Target, a cupin domain-containing protein from an Armatimonadota bacterium: MAKISIDSLVEFGDTFVRKNLADIPELQMNLVTLPAGQSLPAHNANSNVRLLVLQGELTVDVAGDMITLGVHEMADTTTGTPMQIMNKSAVDTAFLVIKTPNPES

Starting binder, a nanobody (VHH): QVQLVESGGGLVQVGGSLRLSCVVSGSDFSFYDVGWYRQAPGKRREMVADISHQGDLKYAGSVKGRFTISRDNAKKTSYLQMNNVKPEDTGVYYCRLDLLNSYWGQGTQVTVSS

Co-folded model of the target and the binder:
Amino acid sequence: MAKISIDSLVEFGDTFVRKNLADIPELQMNLVTLPAGQSLPAHNANSNVRLLVLQGELTVDVAGDMITLGVHEMADTTTGTPMQIMNKSAVDTAFLVIKTPNPES
Amino acid sequence: QVQLVESGGGLVQVGGSLRLSCVVSGSDFSFYDVGWYRQAPGKRREMVADISHQGDLKYAGSVKGRFTISRDNAKKTSYLQMNNVKPEDTGVYYCRLDLLNSYWGQGTQVTVSS
């Protein structure tokens, strides 16, 4: 059993930061910090993805539908769905990317 | 569509040098962490070197001091400089891009001969 303090891992820089929290066959979980105004490249989901915002605000394009997530809000997509994760806000944003199953297993 | 093409493999003598390249298309390369992995026959694919999108470096103990990973974001290319190669460095070398998805190249063969 191990305790993970997510608050102690949140780190903001000039660009996004990614830290792995879990990497087992059933689940991949990453903590991502995304500076205000930065967008990550568009891609197709390679697993069933859940995004959970821990602080700040996230904008997600899911197959052309724009969704805004605030603190403790969650969105999900299924494998193959085109998506883009963006921080269009004026604040730095931290969120979890949770994938089931682990696409790397 | 993201594509990775490794090149620069071939036959090299023990103690020699070889430079591998991984050219990437179809992505914003600068966002990705880049890894080089290798696989010898009958063994699992193992990490050799990694360079993060922030420039942080990581090496397997077996290659530390001999191999150098680098990236050129303008050319969308990663390099693996292999110096003082040993017979145990023989294998297929793969380039990996990692962000939200991971992408792999087809690999390039490196053979170290005495």

The site spans target strands, including Arg18, Leu40 and His43, and loops bearing Phe16, Pro41, Asn46 and Glu104. Numbering is sequential along each chain, not by an antibody scheme, and residues belong to the binder unless marked as the target's. Every structure and outcome here comes from prediction, with nothing measured in a lab.

Each variant is compared with the parent sequence, the best design so far, and its mutations are dropped unless it becomes the new parent.

## Variant 1

Q: What do Arg96 to Lys, Asn101 to Ser and Ser102 to Asn do in CDR3?

A: Predicted affinity rises, making this the parent sequence. Lys96 and Asn102 preserve the salt bridge and hydrogen bond to target Glu104. Ser101 still bonds to the backbone of target Asn44, but trades target Asn46 for packing against target His43. Tyr32 gains contact with target Pro41, and Asp98 a backbone hydrogen bond to target Arg18. The smaller serine may seat the loop better, though no mutation is tested alone.

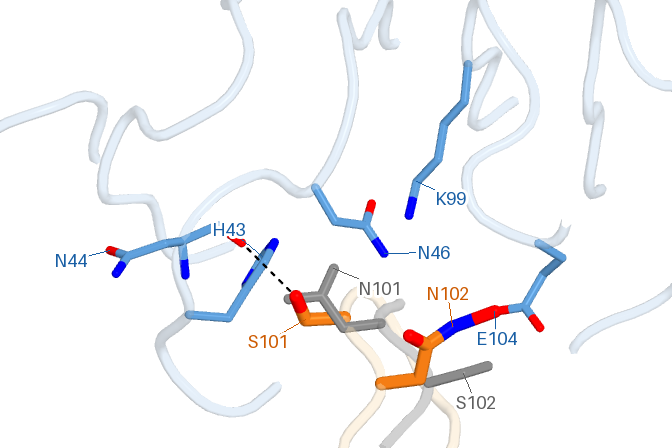
Asn101 to Ser and Ser102 to Asn near target His43, Asn44 and Glu104, with old side chains gray, new ones orange and target residues blue. Throughout, dashed lines are the polar contacts of just the one model drawn; some don't hold up in repeat predictions, and the text doesn't count them.

## Variant 2

Q: What follows from Asp28 to Gly and Phe31 to Ile in CDR1, with Asp98 to Glu?

A: Computed binding drops sharply, and no reliable complex emerges. In the parent, Phe31 lies against target Phe16, Gln38, Leu40 and Pro41, Asp98 pairs with target Arg18, and Asp28 only grazes the surface. Isoleucine may cover less of that largely nonpolar patch than a ring does.

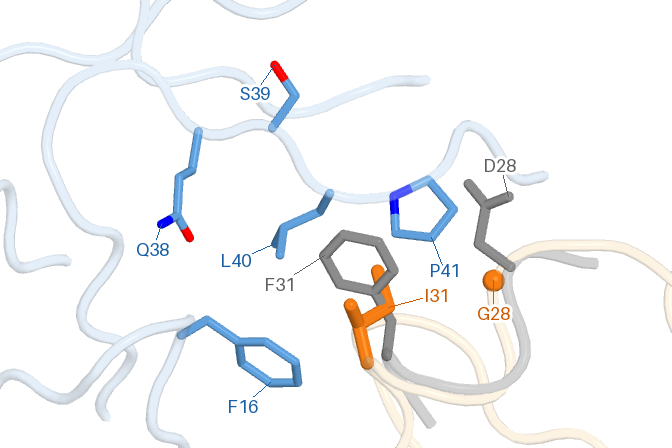
Phe31 to Ile and Asp28 to Gly by target Phe16, Leu40 and Pro41.

## Variant 3

Q: How about Phe31 to Leu, Tyr32 to Ser and Lys96 to Arg?

A: The set is predicted to be very harmful, leaving the binder's position uncertain. Arg96 already reaches target Glu104 in the starting design, so suspicion falls on removing both rings that rest on target Pro41.

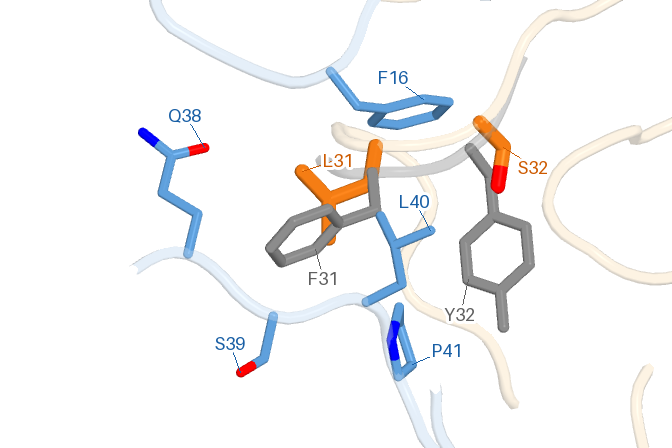
Phe31 to Leu and Tyr32 to Ser around target Phe16 and Pro41.

## Variant 4

Q: What happens with His53 to Asn in CDR2, Ser101 to Asn and Asn102 to Ser?

A: The modelled interface deteriorates greatly. Asn53 keeps histidine's packing and backbone hydrogen bond at target Phe16, and Ser102 still bonds to target Glu104. Asn101 returns from target His43 to target Asn46, while the Tyr32 and Asp98 gains of variant 1 vanish and Phe31 leaves target Gln38. A subtle shift in seating may be responsible.

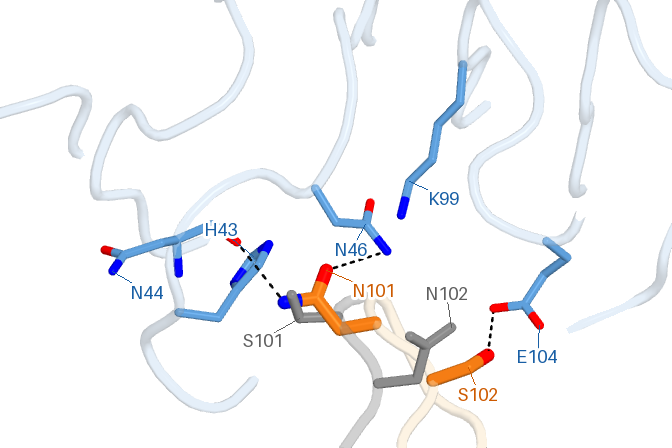
Ser101 to Asn and Asn102 to Ser near target His43, Asn46 and Glu104.

## Variant 5

Q: What is the effect of Phe31 to Tyr, Leu99 to Pro and Tyr103 to Phe?

A: Predicted affinity falls steeply, with no dependable docking. Leu99 packs between target Phe16 and Pro41 and makes a backbone hydrogen bond to target Arg18. Proline restricts the backbone and lacks an amide hydrogen, so it may disrupt this arrangement. Tyr103 only brushes target His43.

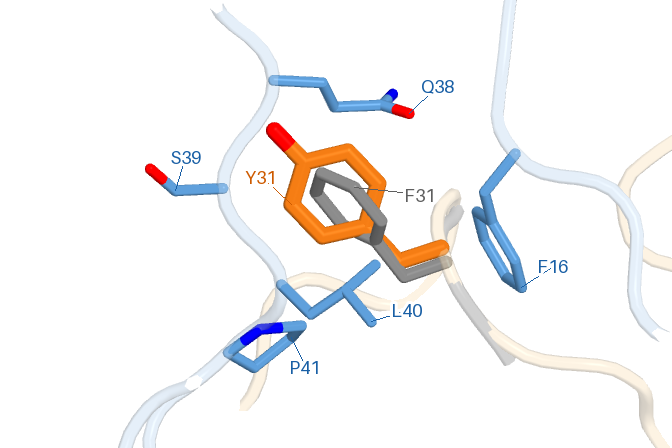
Phe31 to Tyr by target Phe16 and Pro41, with the variant overlaid on the earlier design's pose.

## Variant 6

Q: How do Phe31 to Leu, Lys96 to Asn and Asn102 to Tyr fare?

A: They are predicted to be strongly deleterious, and the complex is unresolved. Uncharged Asn96 cannot form the salt bridge to target Glu104, and bulky Tyr102 replaces that residue's other partner, just as the ring at 31 is lost.

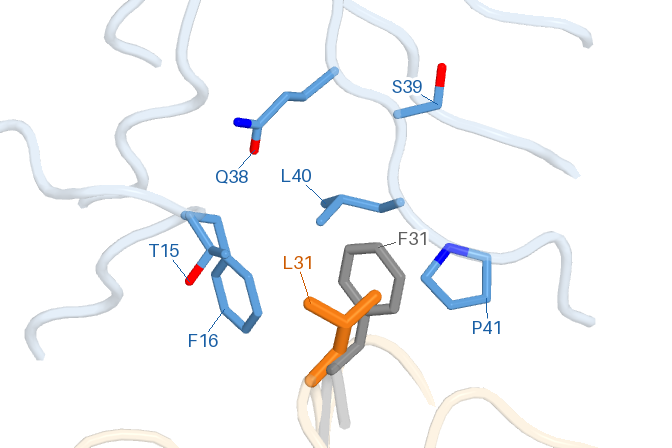
Phe31 to Leu among target Phe16, Gln38, Leu40 and Pro41.

## Variant 7

Q: What comes of Phe31 to Leu, His53 to Asn and Gln54 to Lys?

A: Computed binding goes far down, without a trustworthy pose. Phe31 and His53 both pack against target Phe16, so shrinking them together may leave its ring poorly covered. Gln54 makes only glancing contact nearby.

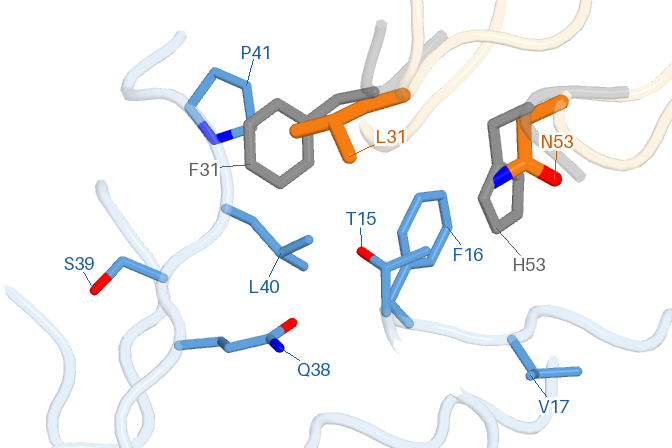
Phe31 to Leu and His53 to Asn around target Phe16.

## Variant 8

Q: And Phe31 to Leu with Asp98 to Gln and Ser101 to Asn?

A: A large fall in affinity is predicted. Leu31 keeps only target Pro41 of phenylalanine's partners, and neutral Gln98 loses both the salt bridge and the backbone bond to target Arg18. New hydrogen bonds, from Asn101 to target Asn46 and Lys99 and from His53 to target Thr15, apparently cannot compensate.

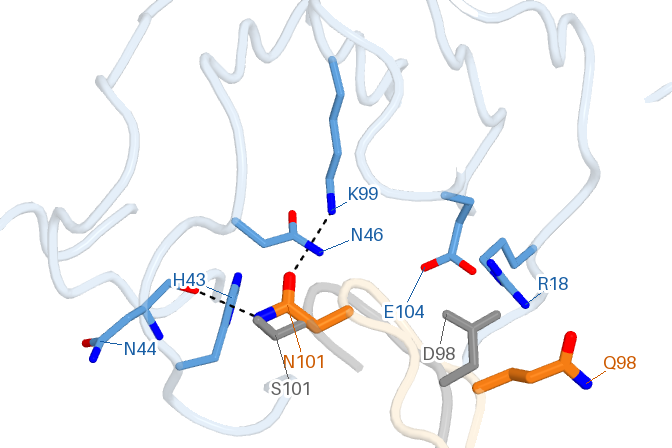
Ser101 to Asn and Asp98 to Gln near target Arg18, Asn46 and Lys99.

## Variant 9

Q: What do Asp28 to Glu, Gln54 to Leu and Asn102 to Ser bring?

A: The modelled interface improves, and all three pass into the new parent sequence. Positions 28 and 54 still only skim the target, at its Pro41 and its Thr15 to Val17 stretch respectively. Ser102 bonds to target Glu104 as asparagine does. These contacts do not explain the gain.

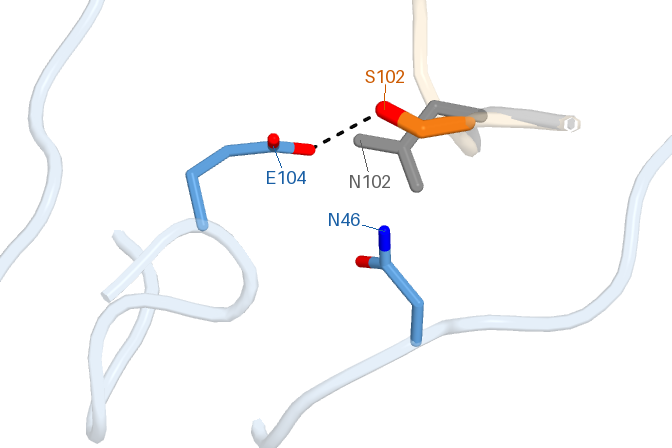
Asn102 to Ser beside target Asn46 and Glu104.

## Variant 10

Q: What results from Phe31 to Leu, Leu54 to Gln and Ser101 to Asn?

A: The combination is predicted to be highly harmful. Leu31 holds target Phe16 and Pro41 but misses target Gln38 and Leu40, while Gln54 stays peripheral. Asn101 adds packing and a hydrogen bond at target Asn46, again without rescuing a variant that lacks the ring.

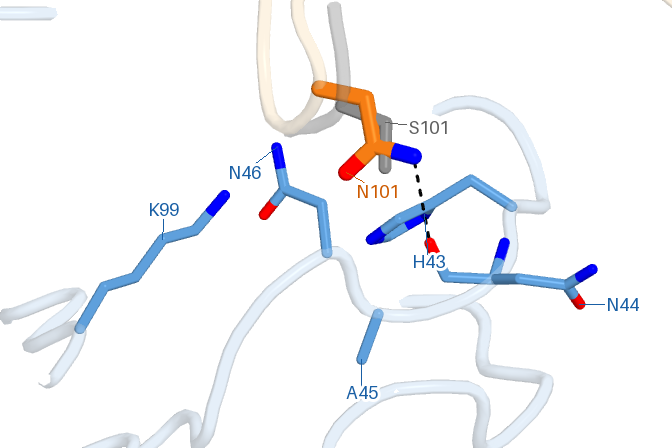
Ser101 to Asn by target His43, Asn44 and Asn46.

## Variant 11

Q: How does the binder respond to Tyr32 to Arg, Asp98 to Glu and Ser101 to Asp?

A: Computed binding declines heavily. Arg32 finds no stable partner in place of target Pro41, and Phe31 slips off target Gln38 and Leu40. Asp101 loses the bond to the backbone of target Asn44, perhaps because a carboxylate cannot donate hydrogen. Glu98 retains the salt bridge to target Arg18.

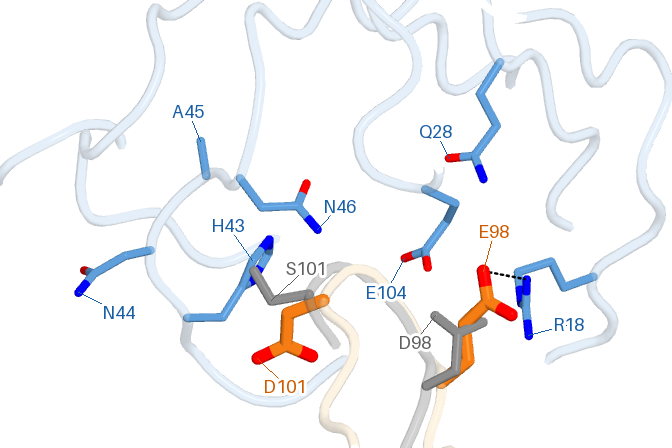
Ser101 to Asp and Asp98 to Glu near target Arg18, His43 and Asn44.

## Variant 12

Q: What about Tyr32 to Arg, Asp33 to Ile and Tyr103 to Phe?

A: Predicted affinity plunges, and the binder finds no convincing placement. Asp33 normally forms a salt bridge with target Arg18. Removing that acid and adding a positive charge next door probably suits the arginine poorly.

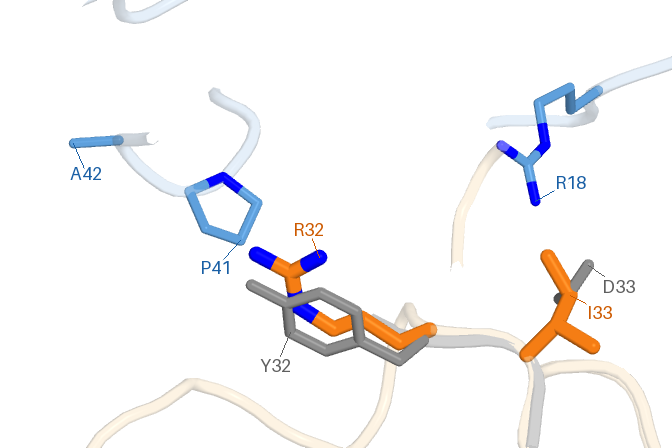
Asp33 to Ile and Tyr32 to Arg near target Arg18 and Pro41, overlaid on the earlier design's pose.

## Variant 13

Q: Where do Leu99 to Asp, Ser102 to Tyr and Tyr103 to Phe lead?

A: The modelled interface deteriorates severely, with no settled pose. Aspartate would put a charge where leucine meets nonpolar target Phe16 and Pro41, and tyrosine may be too large to copy serine's bond to target Glu104.

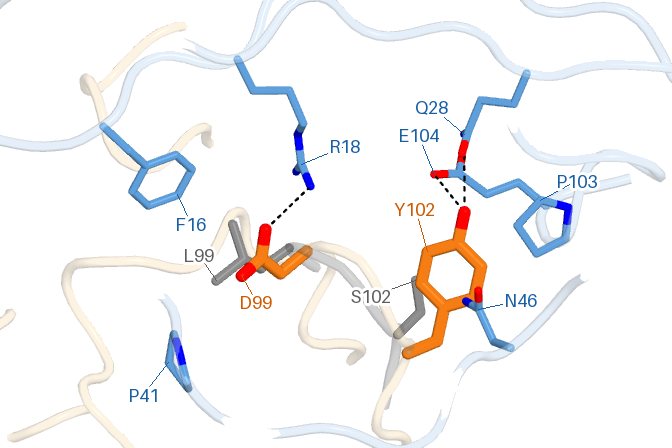
Leu99 to Asp and Ser102 to Tyr by target Phe16, Pro41 and Glu104.

## Variant 14

Q: What happens with Tyr32 to Pro, Leu99 to Ile and Tyr103 to Phe?

A: These are predicted to be very deleterious, and the docking is unreliable. Two partners of target Pro41 change together. Isoleucine stays hydrophobic but branches nearer the backbone, so shape may matter at 99, although Pro32 could equally distort CDR1.

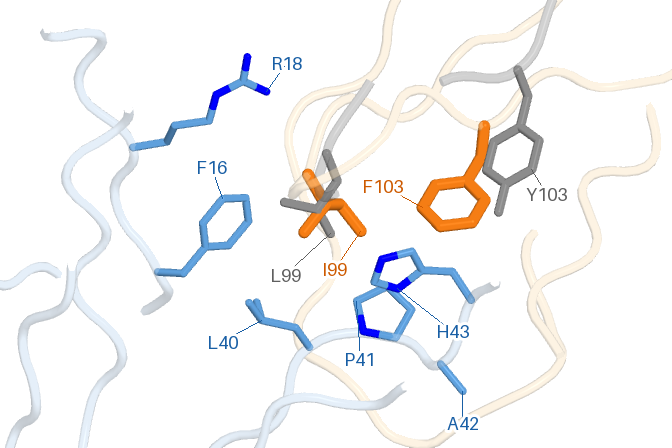
Leu99 to Ile and Tyr103 to Phe near target Phe16, Pro41 and His43.

## Variant 15

Q: How do Leu99 to Glu, Ser101 to Val and Ser102 to Lys play out?

A: Computed binding goes down drastically, leaving no credible complex. Glu99 brings charge to the nonpolar patch, and the serines that bond to target Asn44 and Glu104 both disappear. Any attraction between Lys102 and that glutamate seems insufficient.

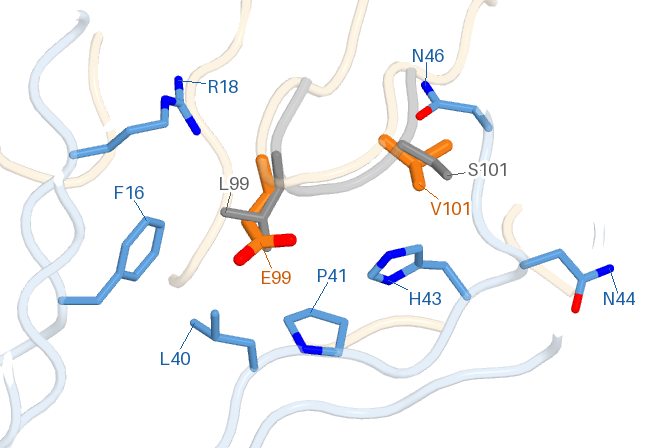
Leu99 to Glu and Ser101 to Val by target Phe16, Pro41 and Asn44.

## Variant 16

Q: What is the result of Lys96 to Arg, Asp98 to Arg and Ser101 to Lys?

A: Predicted affinity falls a long way. Arg96 and Lys101 preserve the earlier contacts, with Lys101 also reaching target Asn46, while Phe31 loses target Gln38. Arg98 removes a like-charge pairing with target Glu104 but turns the salt bridge with target Arg18 into a repulsion, the likeliest cost.

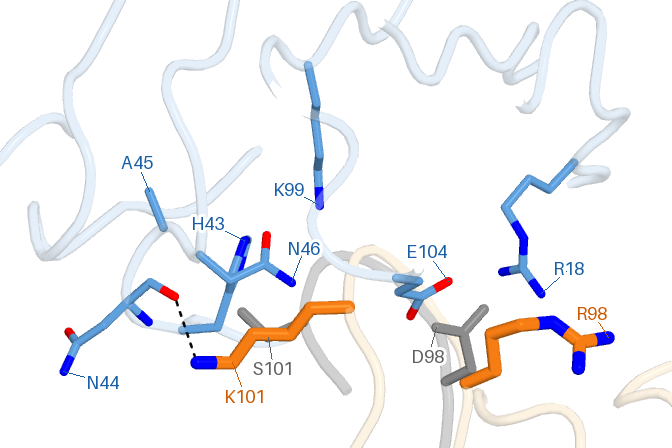
Ser101 to Lys and Asp98 to Arg near target Arg18, His43 and Glu104.

## Variant 17

Q: What do Phe31 to Tyr, Asp98 to Gln and Ser101 to Leu do?

A: The trio is predicted to be extremely harmful, and no clear pose forms. Gln98 lacks the charge for target Arg18, Leu101 lacks serine's hydroxyl near target Asn44, and Tyr31 adds a polar group at a mostly nonpolar patch. Any could contribute.

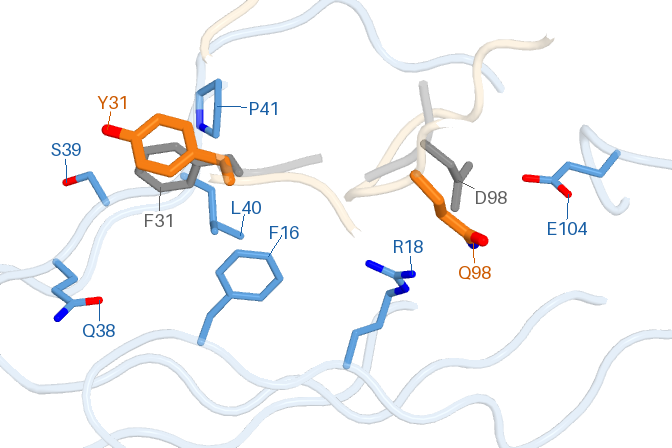
Phe31 to Tyr and Asp98 to Gln by target Phe16, Arg18 and Pro41.

## Variant 18

Q: What follows from Phe31 to Tyr, His53 to Arg and Leu54 to Ala?

A: The modelled interface deteriorates dramatically, with the binder's placement in doubt. Leu54 has little contact to lose, but the other two flank target Phe16, where an added hydroxyl and a long, charged side chain may fit badly.

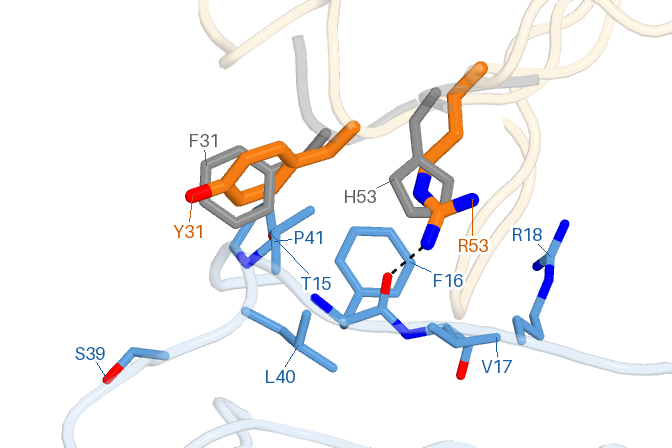
Phe31 to Tyr and His53 to Arg around target Phe16 and Val17.

## The best design

Variant 9 is best overall, with a confidently modelled interface and much better predicted binding than the start. It carries Asp28 to Glu, Gln54 to Leu, Arg96 to Lys and Asn101 to Ser.

Final sequence: QVQLVESGGGLVQVGGSLRLSCVVSGSEFSFYDVGWYRQAPGKRREMVADISHLGDLKYAGSVKGRFTISRDNAKKTSYLQMNNVKPEDTGVYYCKLDLLSSYWGQGTQVTVSS

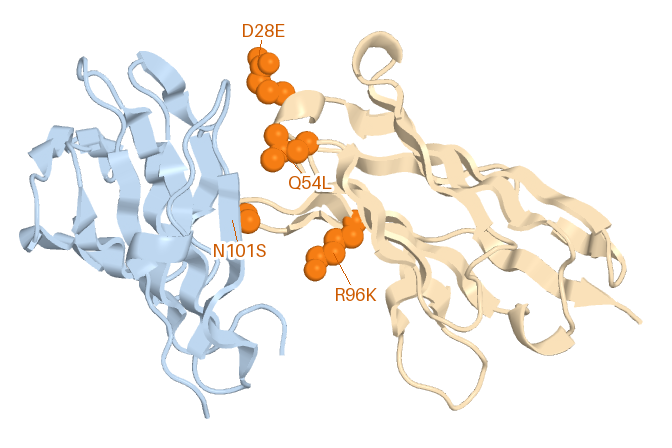
The final complex, with the target pale blue, the binder pale orange and side chains that differ from the start as orange spheres.

## What the target wants

Because mutations always come in threes, preferences at single positions are inferences. The predictions favor covering target Phe16, Leu40 and Pro41 with rings and nonpolar side chains, supplied by Phe31, Tyr32, His53 and Leu99. Leu100, never varied, extends this packing to target Leu40, His43 and Ile85.

They also favor matched charges, with Asp33 and Asp98 at target Arg18 and a positive residue at 96 for target Glu104. Small polar side chains suit the rest of CDR3: serine at 101, against target His43 and Asn44, and serine or asparagine at 102. Peripheral positions 28 and 54 accept some change.

The predictions argue against replacing Phe31 or Leu99, even with close relatives, against removing the acids facing target Arg18, and against enlarging residue 101 just to add contacts.